Client: The target is a bacterial iron transporter, possibly just one domain of it: MTVLGDLDPGQRARVQHVRCEPRVRRRLLEMGLLPGTEIEVIRRAPMGDPIEVRLRGYSLSLRHAEAAGVEVSPRSESVRAGRPSTASPLPAE

The starting binder is this nanobody: QVQLVESGGGLVQAGGSLRLSCAASGSVSNIDIEGWYRQAPGKQRELVAAITYAGTLAYADSVKGRFTLSRDNAKNTVYLQMNSLKPEDTAVYYCNVKMDRDYWGQGTQVTVSS

A model of the two together, with the target as the first chain:
């Protein structure tokens, strides 16, 4: 089982479960972290908290404890393990 | 104190259909998410379909267009209509309801023969 908090920057995943306690779960659902949502980890702060993730049209910052409650299935397994990304189209951030 | 009663599983030929039901009973209130997961032998349990308190539906890519999740709020029941079944849909299907805690059904076997 993989949780969102375990992903490295550049990894993509799909949400399987939001297993947080109810108050946190409701907040994450309201922020758009739903079962089936595709996400990408953008960065982790130097101390590992918070974790920035991209959803379809926006980004969210999550505390590690929150991200640990989000079970995911990794997508495109080896984006980070593949090639130095040289011609990657950077979305204009 | 919530019990989930699943029904509708079984053996079906490829191309066939099944309808799973999950009725929640007991102290049911404030459901955040409910839906179905499945687990094939030797594999991790995976999302099949879910619906949130706001009515937003999600499906696994492998079932999109073939499976339909619906909810009857008056009966606290969710249904999974599974059409165009394939052998790779063979798994134990688990109903899941997230309220004050996570509730799971006992699982119902779906077997799709070729």
């Amino acid at each position: 089982m993989t949780v969102l908090g375990d992903l490295d920057p550049g990894q993509r995943a799909r949400v399987q479960h939001v297993r947080c306690e109810p108050r946190v779960r409701r907040r994450l659902l309201e922020m758009g972290l739903l079962p089936g949502t595709e996400i990408e980890v953008i960065r982790r702060a130097p101390m590992g908290d918070p974790i920035e993730v991209r959803l379809r049209g926006y980004s969210l910052s999550l505390r590690h404890a929150e991200a640990a409650g989000v079970e995911v299935s990794p997508r495109s397994e080896s984006v980070r393990a593949g090639r130095p990304s040289t011609a990657s189209p950077l979305p204009a951030e | 104190q919530v019990q989930l009663v699943e029904s509708g599983g079984g053996l079906v030929q490829a191309g066939g259909s099944l309808r799973l039901s999950c009725a929640a009973s007991g102290s049911v209130s404030n459901i955040d998410i409910e839906g179905w997961y499945r687990q094939a032998p030797g594999k991790q349990r995976e999302l099949v379909a879910a619906i949130t308190y706001a009515g937003t539906l999600a499906y696994a890519d492998s079932v999109k267009g073939r499976f339909t999740l619906s909810r009857d709020n008056a009966k606290n029941t969710v249904y999974l209509q599974m059409n165009s079944l394939k052998p790779e849909d063979t798994a134990v299907y688990y109903c899941n309801v997230k309220m004050d805690r996570d509730y799971w059904g006992q699982g119902t076997q779906v077997t799709v023969s070729s």

Where does it sit?

Consultant: It covers a target helix carrying R25, R26 and L29, a loop with L34 and P35, and a strand with H17. Numbering runs sequentially along each chain, not by an antibody scheme. All structures and effects on binding here are computed, not measured.

Client: What do the binder swaps D32E, A50Y and Y53F do?

Consultant: Predicted affinity is much lower. Originally, D32 in CDR1 forms salt bridges with target R25 and R26, while in CDR2, A50 rests on target P35 and Y53 on target R26 and L29. The variant cannot be placed reliably, so its contacts are unknown.

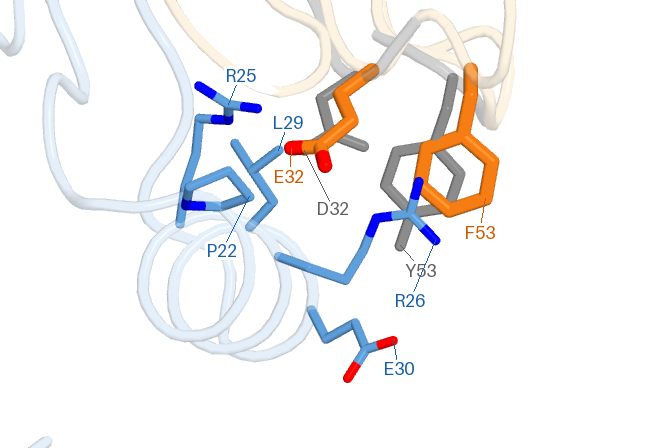
Y53F and D32E near target R25, R26 and L29, with old side chains gray, new ones orange and target residues blue. Only one of the repeated predictions is pictured each time, with dashes for its possible hydrogen bonds; the text counts only contacts that most of the models share.

Client: What about K98R and D100S in CDR3?

Consultant: They come out far behind in the prediction. K98 hydrogen-bonds to target H17 and lies against R25, while D100 only grazes target P22. Arginine keeps the charge, but its broader tip may not fit; there is no dependable pose to check.

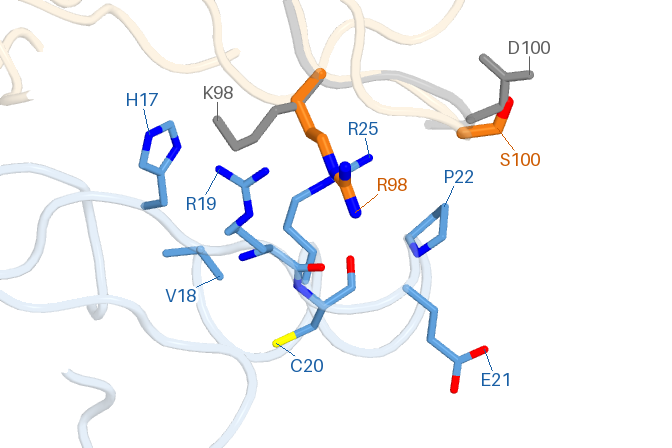
K98R and D100S near target H17, P22 and R25.

Client: And T56I alone, in CDR2?

Consultant: Predicted affinity is far lower. T56 leans on target L34, and the variant has no clear placement. Isoleucine would ordinarily suit a leucine neighbour, so the contacts don't explain this.

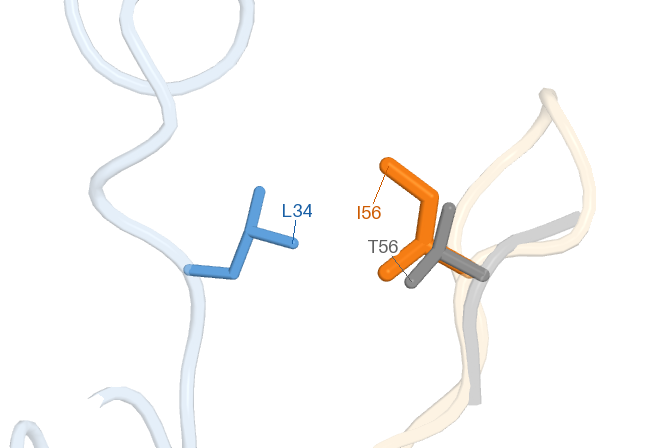
T56I beside target L34.

Client: How do I33L, Y53S and T56E fare?

Consultant: They fall far behind in the prediction, with no trustworthy pose. The original residues cover the target's hydrophobic L29, L34 and P35. Reshaping one side chain, removing a ring and adding a charge could each disturb that cover.

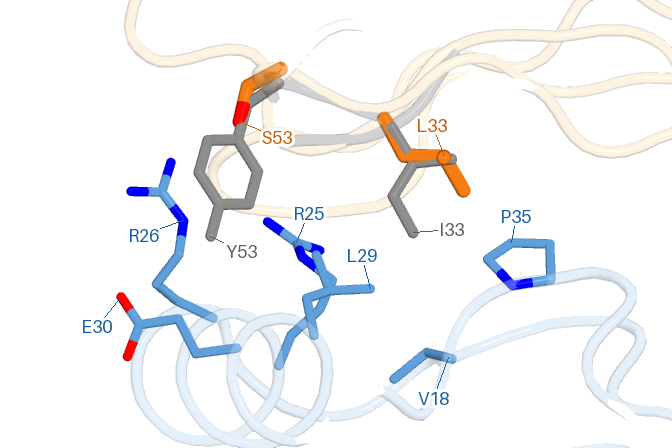
I33L and Y53S near target R26, L29 and P35.

Client: What of D32Q, D100I and D102W?

Consultant: This trial gives much lower predicted affinity. D32 pairs with target R25 and R26, and D102 in CDR3 with target R19. Removing acids that face arginines plausibly costs attraction, though the new arrangement is uncertain.

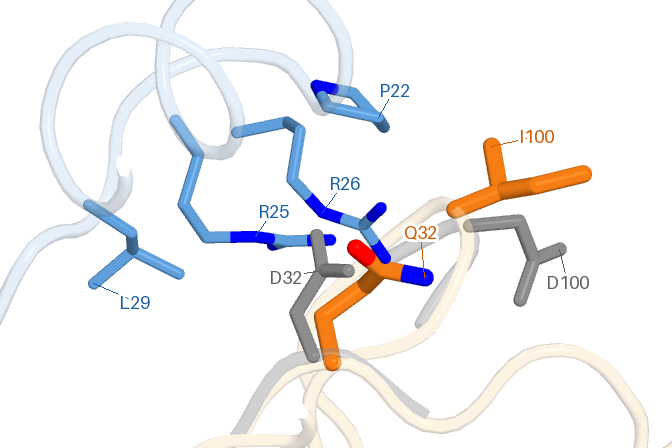
D32Q and D100I near target P22, R25 and R26.

Client: And M99D with D100W?

Consultant: The pair comes out behind in the prediction. M99 hydrogen-bonds to target R25 through its backbone, which aspartate could also do, and D100 hardly reaches target P22. Without a reliable pose, the cause stays open.

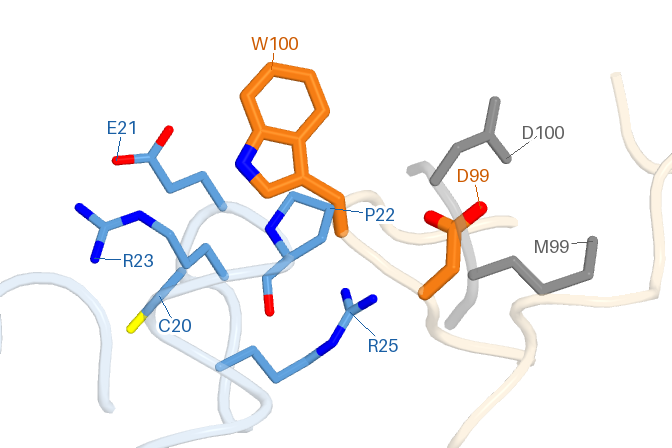
M99D and D100W near target P22 and R25.

Client: What happens with D32M, I33Q and T52W?

Consultant: Predicted affinity is much lower, and placement is unresolved. Methionine cannot replace D32's salt bridges, glutamine makes a hydrophobic contact polar, and tryptophan adds bulk where T52 brushes target L34. Any of these could contribute.

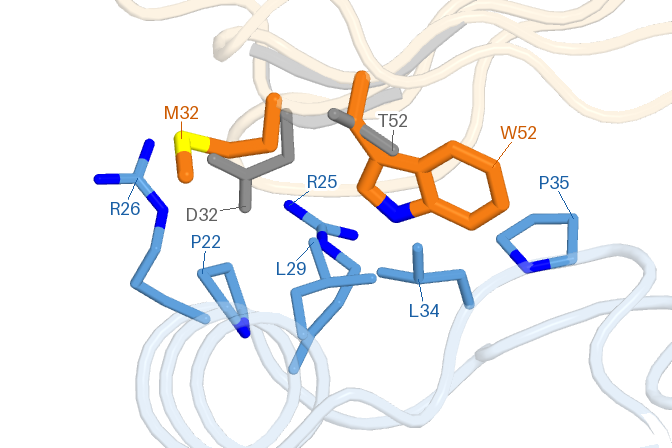
T52W and D32M near target R25, R26 and L34.

Client: How about Y53E by itself?

Consultant: It lands far behind in the prediction, without a convincing pose. Glutamate might seem a natural partner for target R26, but the result suggests that charge cannot substitute for a ring lying against target R26 and L29.

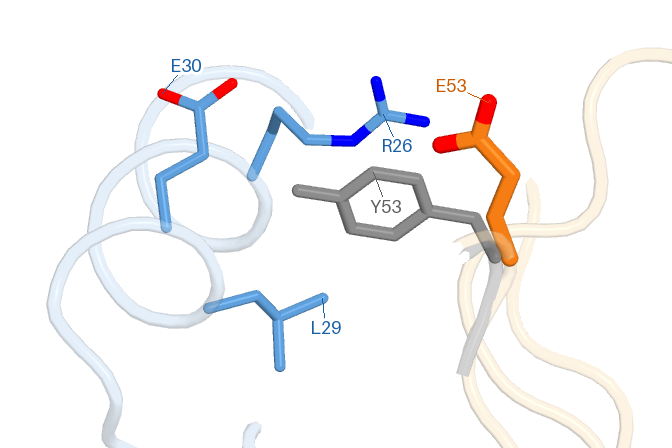
Y53E near target R26, L29 and E30.

Client: And D32P, A50S and D102S?

Consultant: Predicted affinity is far lower. The acids facing target R19, R25 and R26 disappear, and a hydroxyl is added beside target P35. Proline might also distort CDR1, but the new geometry is too uncertain to tell.

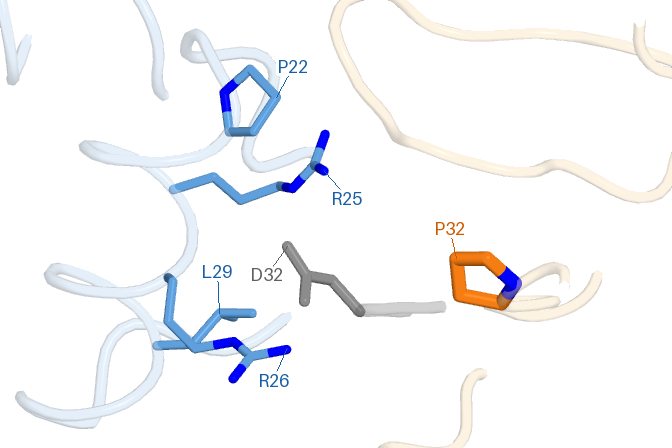
D32P near target R25 and R26.

Client: What does A58N in CDR2 do?

Consultant: It comes out ahead in the prediction and replaces the starting design as the current lead. Alanine scarcely reaches target P35, whereas asparagine hydrogen-bonds to its backbone and fits against target P35 and G36. The longer, polar side chain seems to satisfy an exposed stretch of backbone. Elsewhere, binder T52 settles against target L34, and binder R45 is no longer close to the similarly charged target R19.

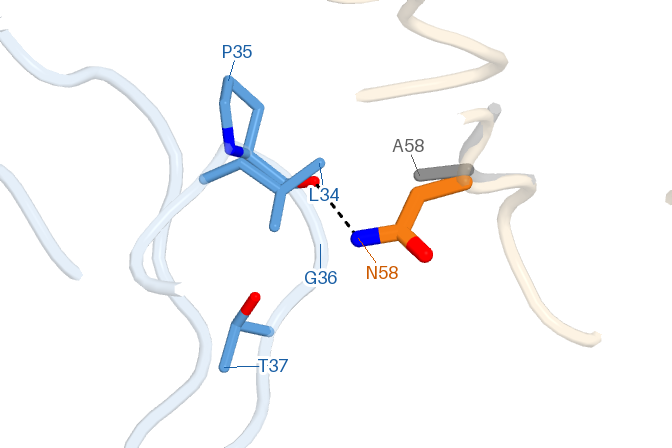
A58N beside target L34, P35, G36 and T37.

Client: What about Y53D and A54S?

Consultant: Predicted affinity is much lower than the current lead's. A54 has no consistent contact to lose, but Y53 lies against target R26 and L29. The variant's position is unclear; by analogy with Y53E, trading the ring for an acid is the likelier cause.

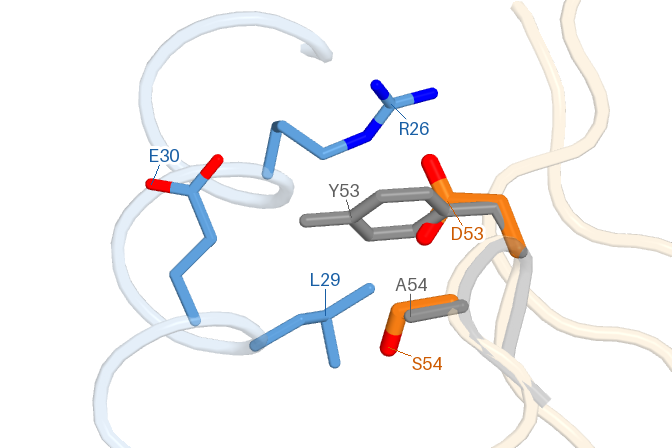
Y53D and A54S near target R26, L29 and E30.

Client: And D32E, I33Q and K98S?

Consultant: They come out far behind in the prediction, with no settled pose. The acid facing target R25 and R26 lengthens, the side chain on target L29 and P35 turns polar, and the lysine bonding to target H17 goes. Their effects cannot be separated.

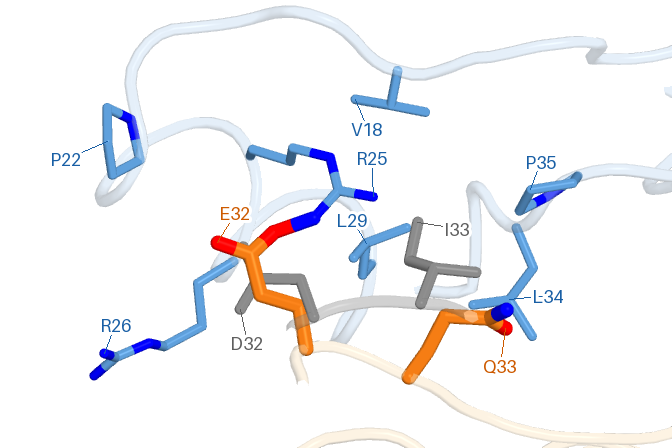
D32E and I33Q near target R25, R26, L29 and P35.

Client: What happens with Y53R and N58A?

Consultant: Predicted affinity is far lower, and the variant has no reliable placement. Alanine cannot make N58's side-chain hydrogen bond to the backbone of target P35, and arginine puts a positive charge where Y53 rests on target R26. Either could hurt.

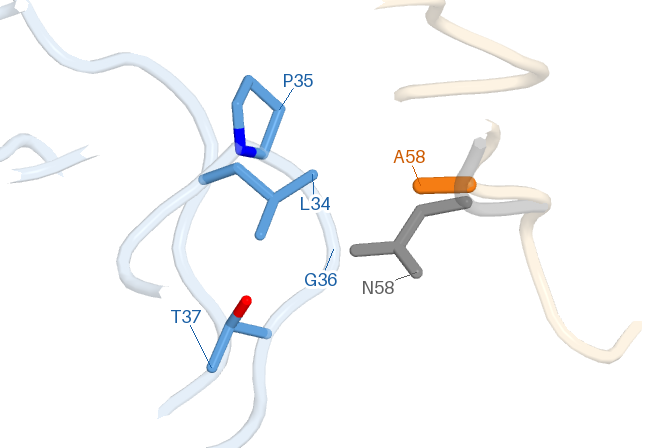
N58A near target L34, P35, G36 and T37.

Client: How do E34W, A54S and T56I fare?

Consultant: Predicted affinity is higher, and all three join the current lead. Where A54 has no regular partner, S54 hydrogen-bonds to target E30 through both backbone and side chain. I56 keeps threonine's contact with target L34 and also reaches E30. Binder position 34, in CDR1, makes no lasting contact before or after.

The pose shifts too. Binder I33 gains target L34, and binder T52 meets target L29 and bonds to E30. Binder Y37 loses its hydrogen bonds to target Q16 and H17, and binder D32 stops nestling against target R25. Since T56I alone falls far behind in the prediction, its effect may depend on its neighbours, and no single swap earns the credit.

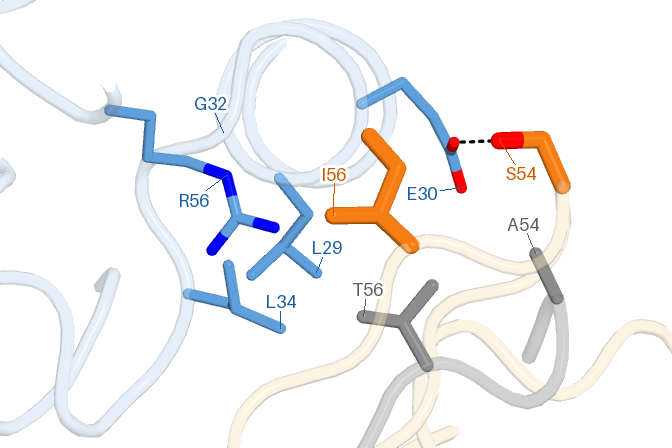
T56I and A54S near target L29, E30 and L34.

Client: What about D100E and D102E?

Consultant: The pair comes out ahead in the prediction and joins the current lead. Both swaps lengthen an acid by one carbon. D100 has no consistent partner, while E100 just brushes target R25; binder position 102 grazes target H17 either way. Such faint contacts don't explain the gain.

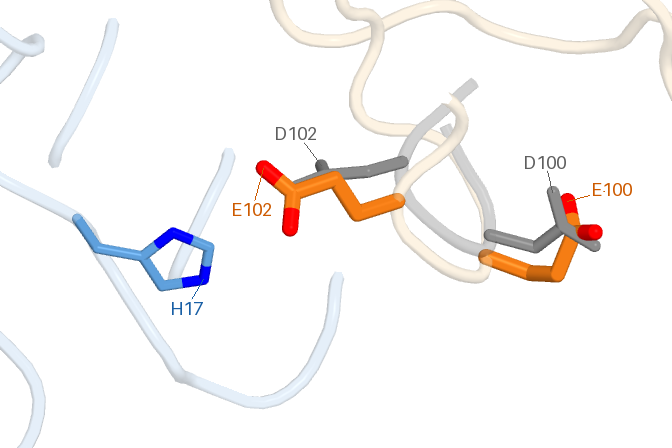
D100E and D102E shown with target H17.

Client: And N30D, Y53K and N58A?

Consultant: This trial gives much lower predicted affinity, with no dependable pose. N30 in CDR1 only skims target R26, but Y53 lies against it, and lysine there could be repelled. In the current lead, N58 rests on target L34 and hydrogen-bonds to target T37, R56 and the backbone of P35, so alanine probably costs something too.

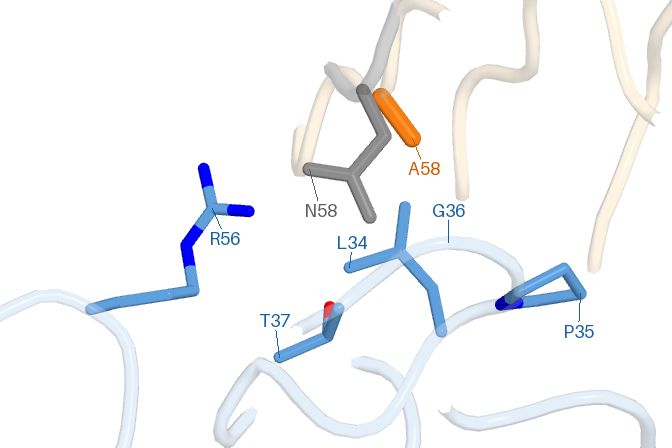
N58A near target L34, P35, T37 and R56.

Client: How do Y53R, S54E and N58A fare?

Consultant: They land far behind in the prediction, and the binder sits differently. R53 ends up near the like charges of target R23 and R27. E54 forms salt bridges with those same arginines in place of serine's bonds to target E30, and A58 merely grazes target M31, Y58, S59 and L60. The new salt bridges apparently cannot make up for the contacts left behind.

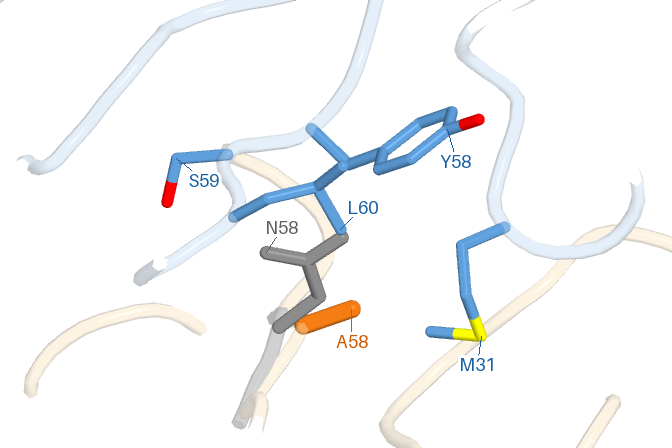
N58A near target M31, Y58, S59 and L60.

Client: What does N58A do by itself?

Consultant: Predicted affinity is far lower. Alanine still rests on target L34, but the hydrogen bonds to target P35, T37 and R56 all vanish. With this swap isolated, the likeliest reading is that the asparagine's amide matters greatly, in agreement with the earlier gain from A58N.

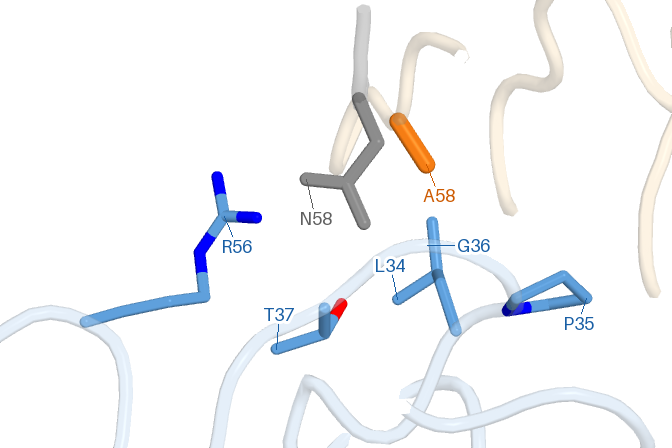
N58A beside target L34, P35, T37 and R56.

Client: Which design is best overall?

Consultant: The one carrying E34W, A54S, T56I, A58N, D100E and D102E. It comes out far ahead of the start in the prediction, with moderate confidence in its modelled interface. Its sequence is: QVQLVESGGGLVQAGGSLRLSCAASGSVSNIDIWGWYRQAPGKQRELVAAITYSGILNYADSVKGRFTLSRDNAKNTVYLQMNSLKPEDTAVYYCNVKMEREYWGQGTQVTVSS

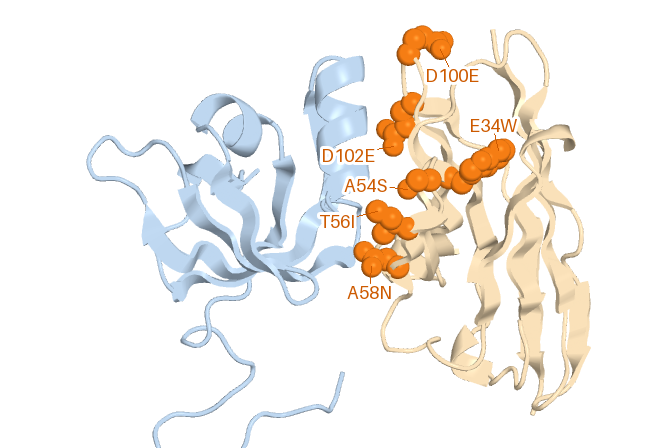
The whole final complex, with the target pale blue, the binder pale orange and the side chains that differ from the start as orange spheres.

Client: So what does this target want from a binder?

Consultant: The predictions favor a hydrophobic centre edged with polar contacts, supplied mostly by CDR1 and CDR2. Binder I33, T52 and I56, with framework L47, cover target L29, L34 and P35. The best-supported polar choice is asparagine at binder position 58, bonding to target P35, T37 and R56. Small hydroxyl side chains at binder positions 52 and 54 suit target E30, tyrosine at 53 lies against target R26, and aspartate at 32 pairs with target R25 and R26, although D32 is never swapped alone. In CDR3, the backbone of M99 bonds to target R25, and glutamates at 100 and 102 are favored together for unclear reasons.

The predictions argue against shrinking binder N58 to alanine or trading Y53 for a charged residue. Less certainly, since the evidence comes from combined swaps, they also disfavor replacing binder D32, I33 or K98, even with a similar side chain. Isoleucine at binder position 56 is favored in the company of W34, S54 and N58, but not as a lone swap on the starting design.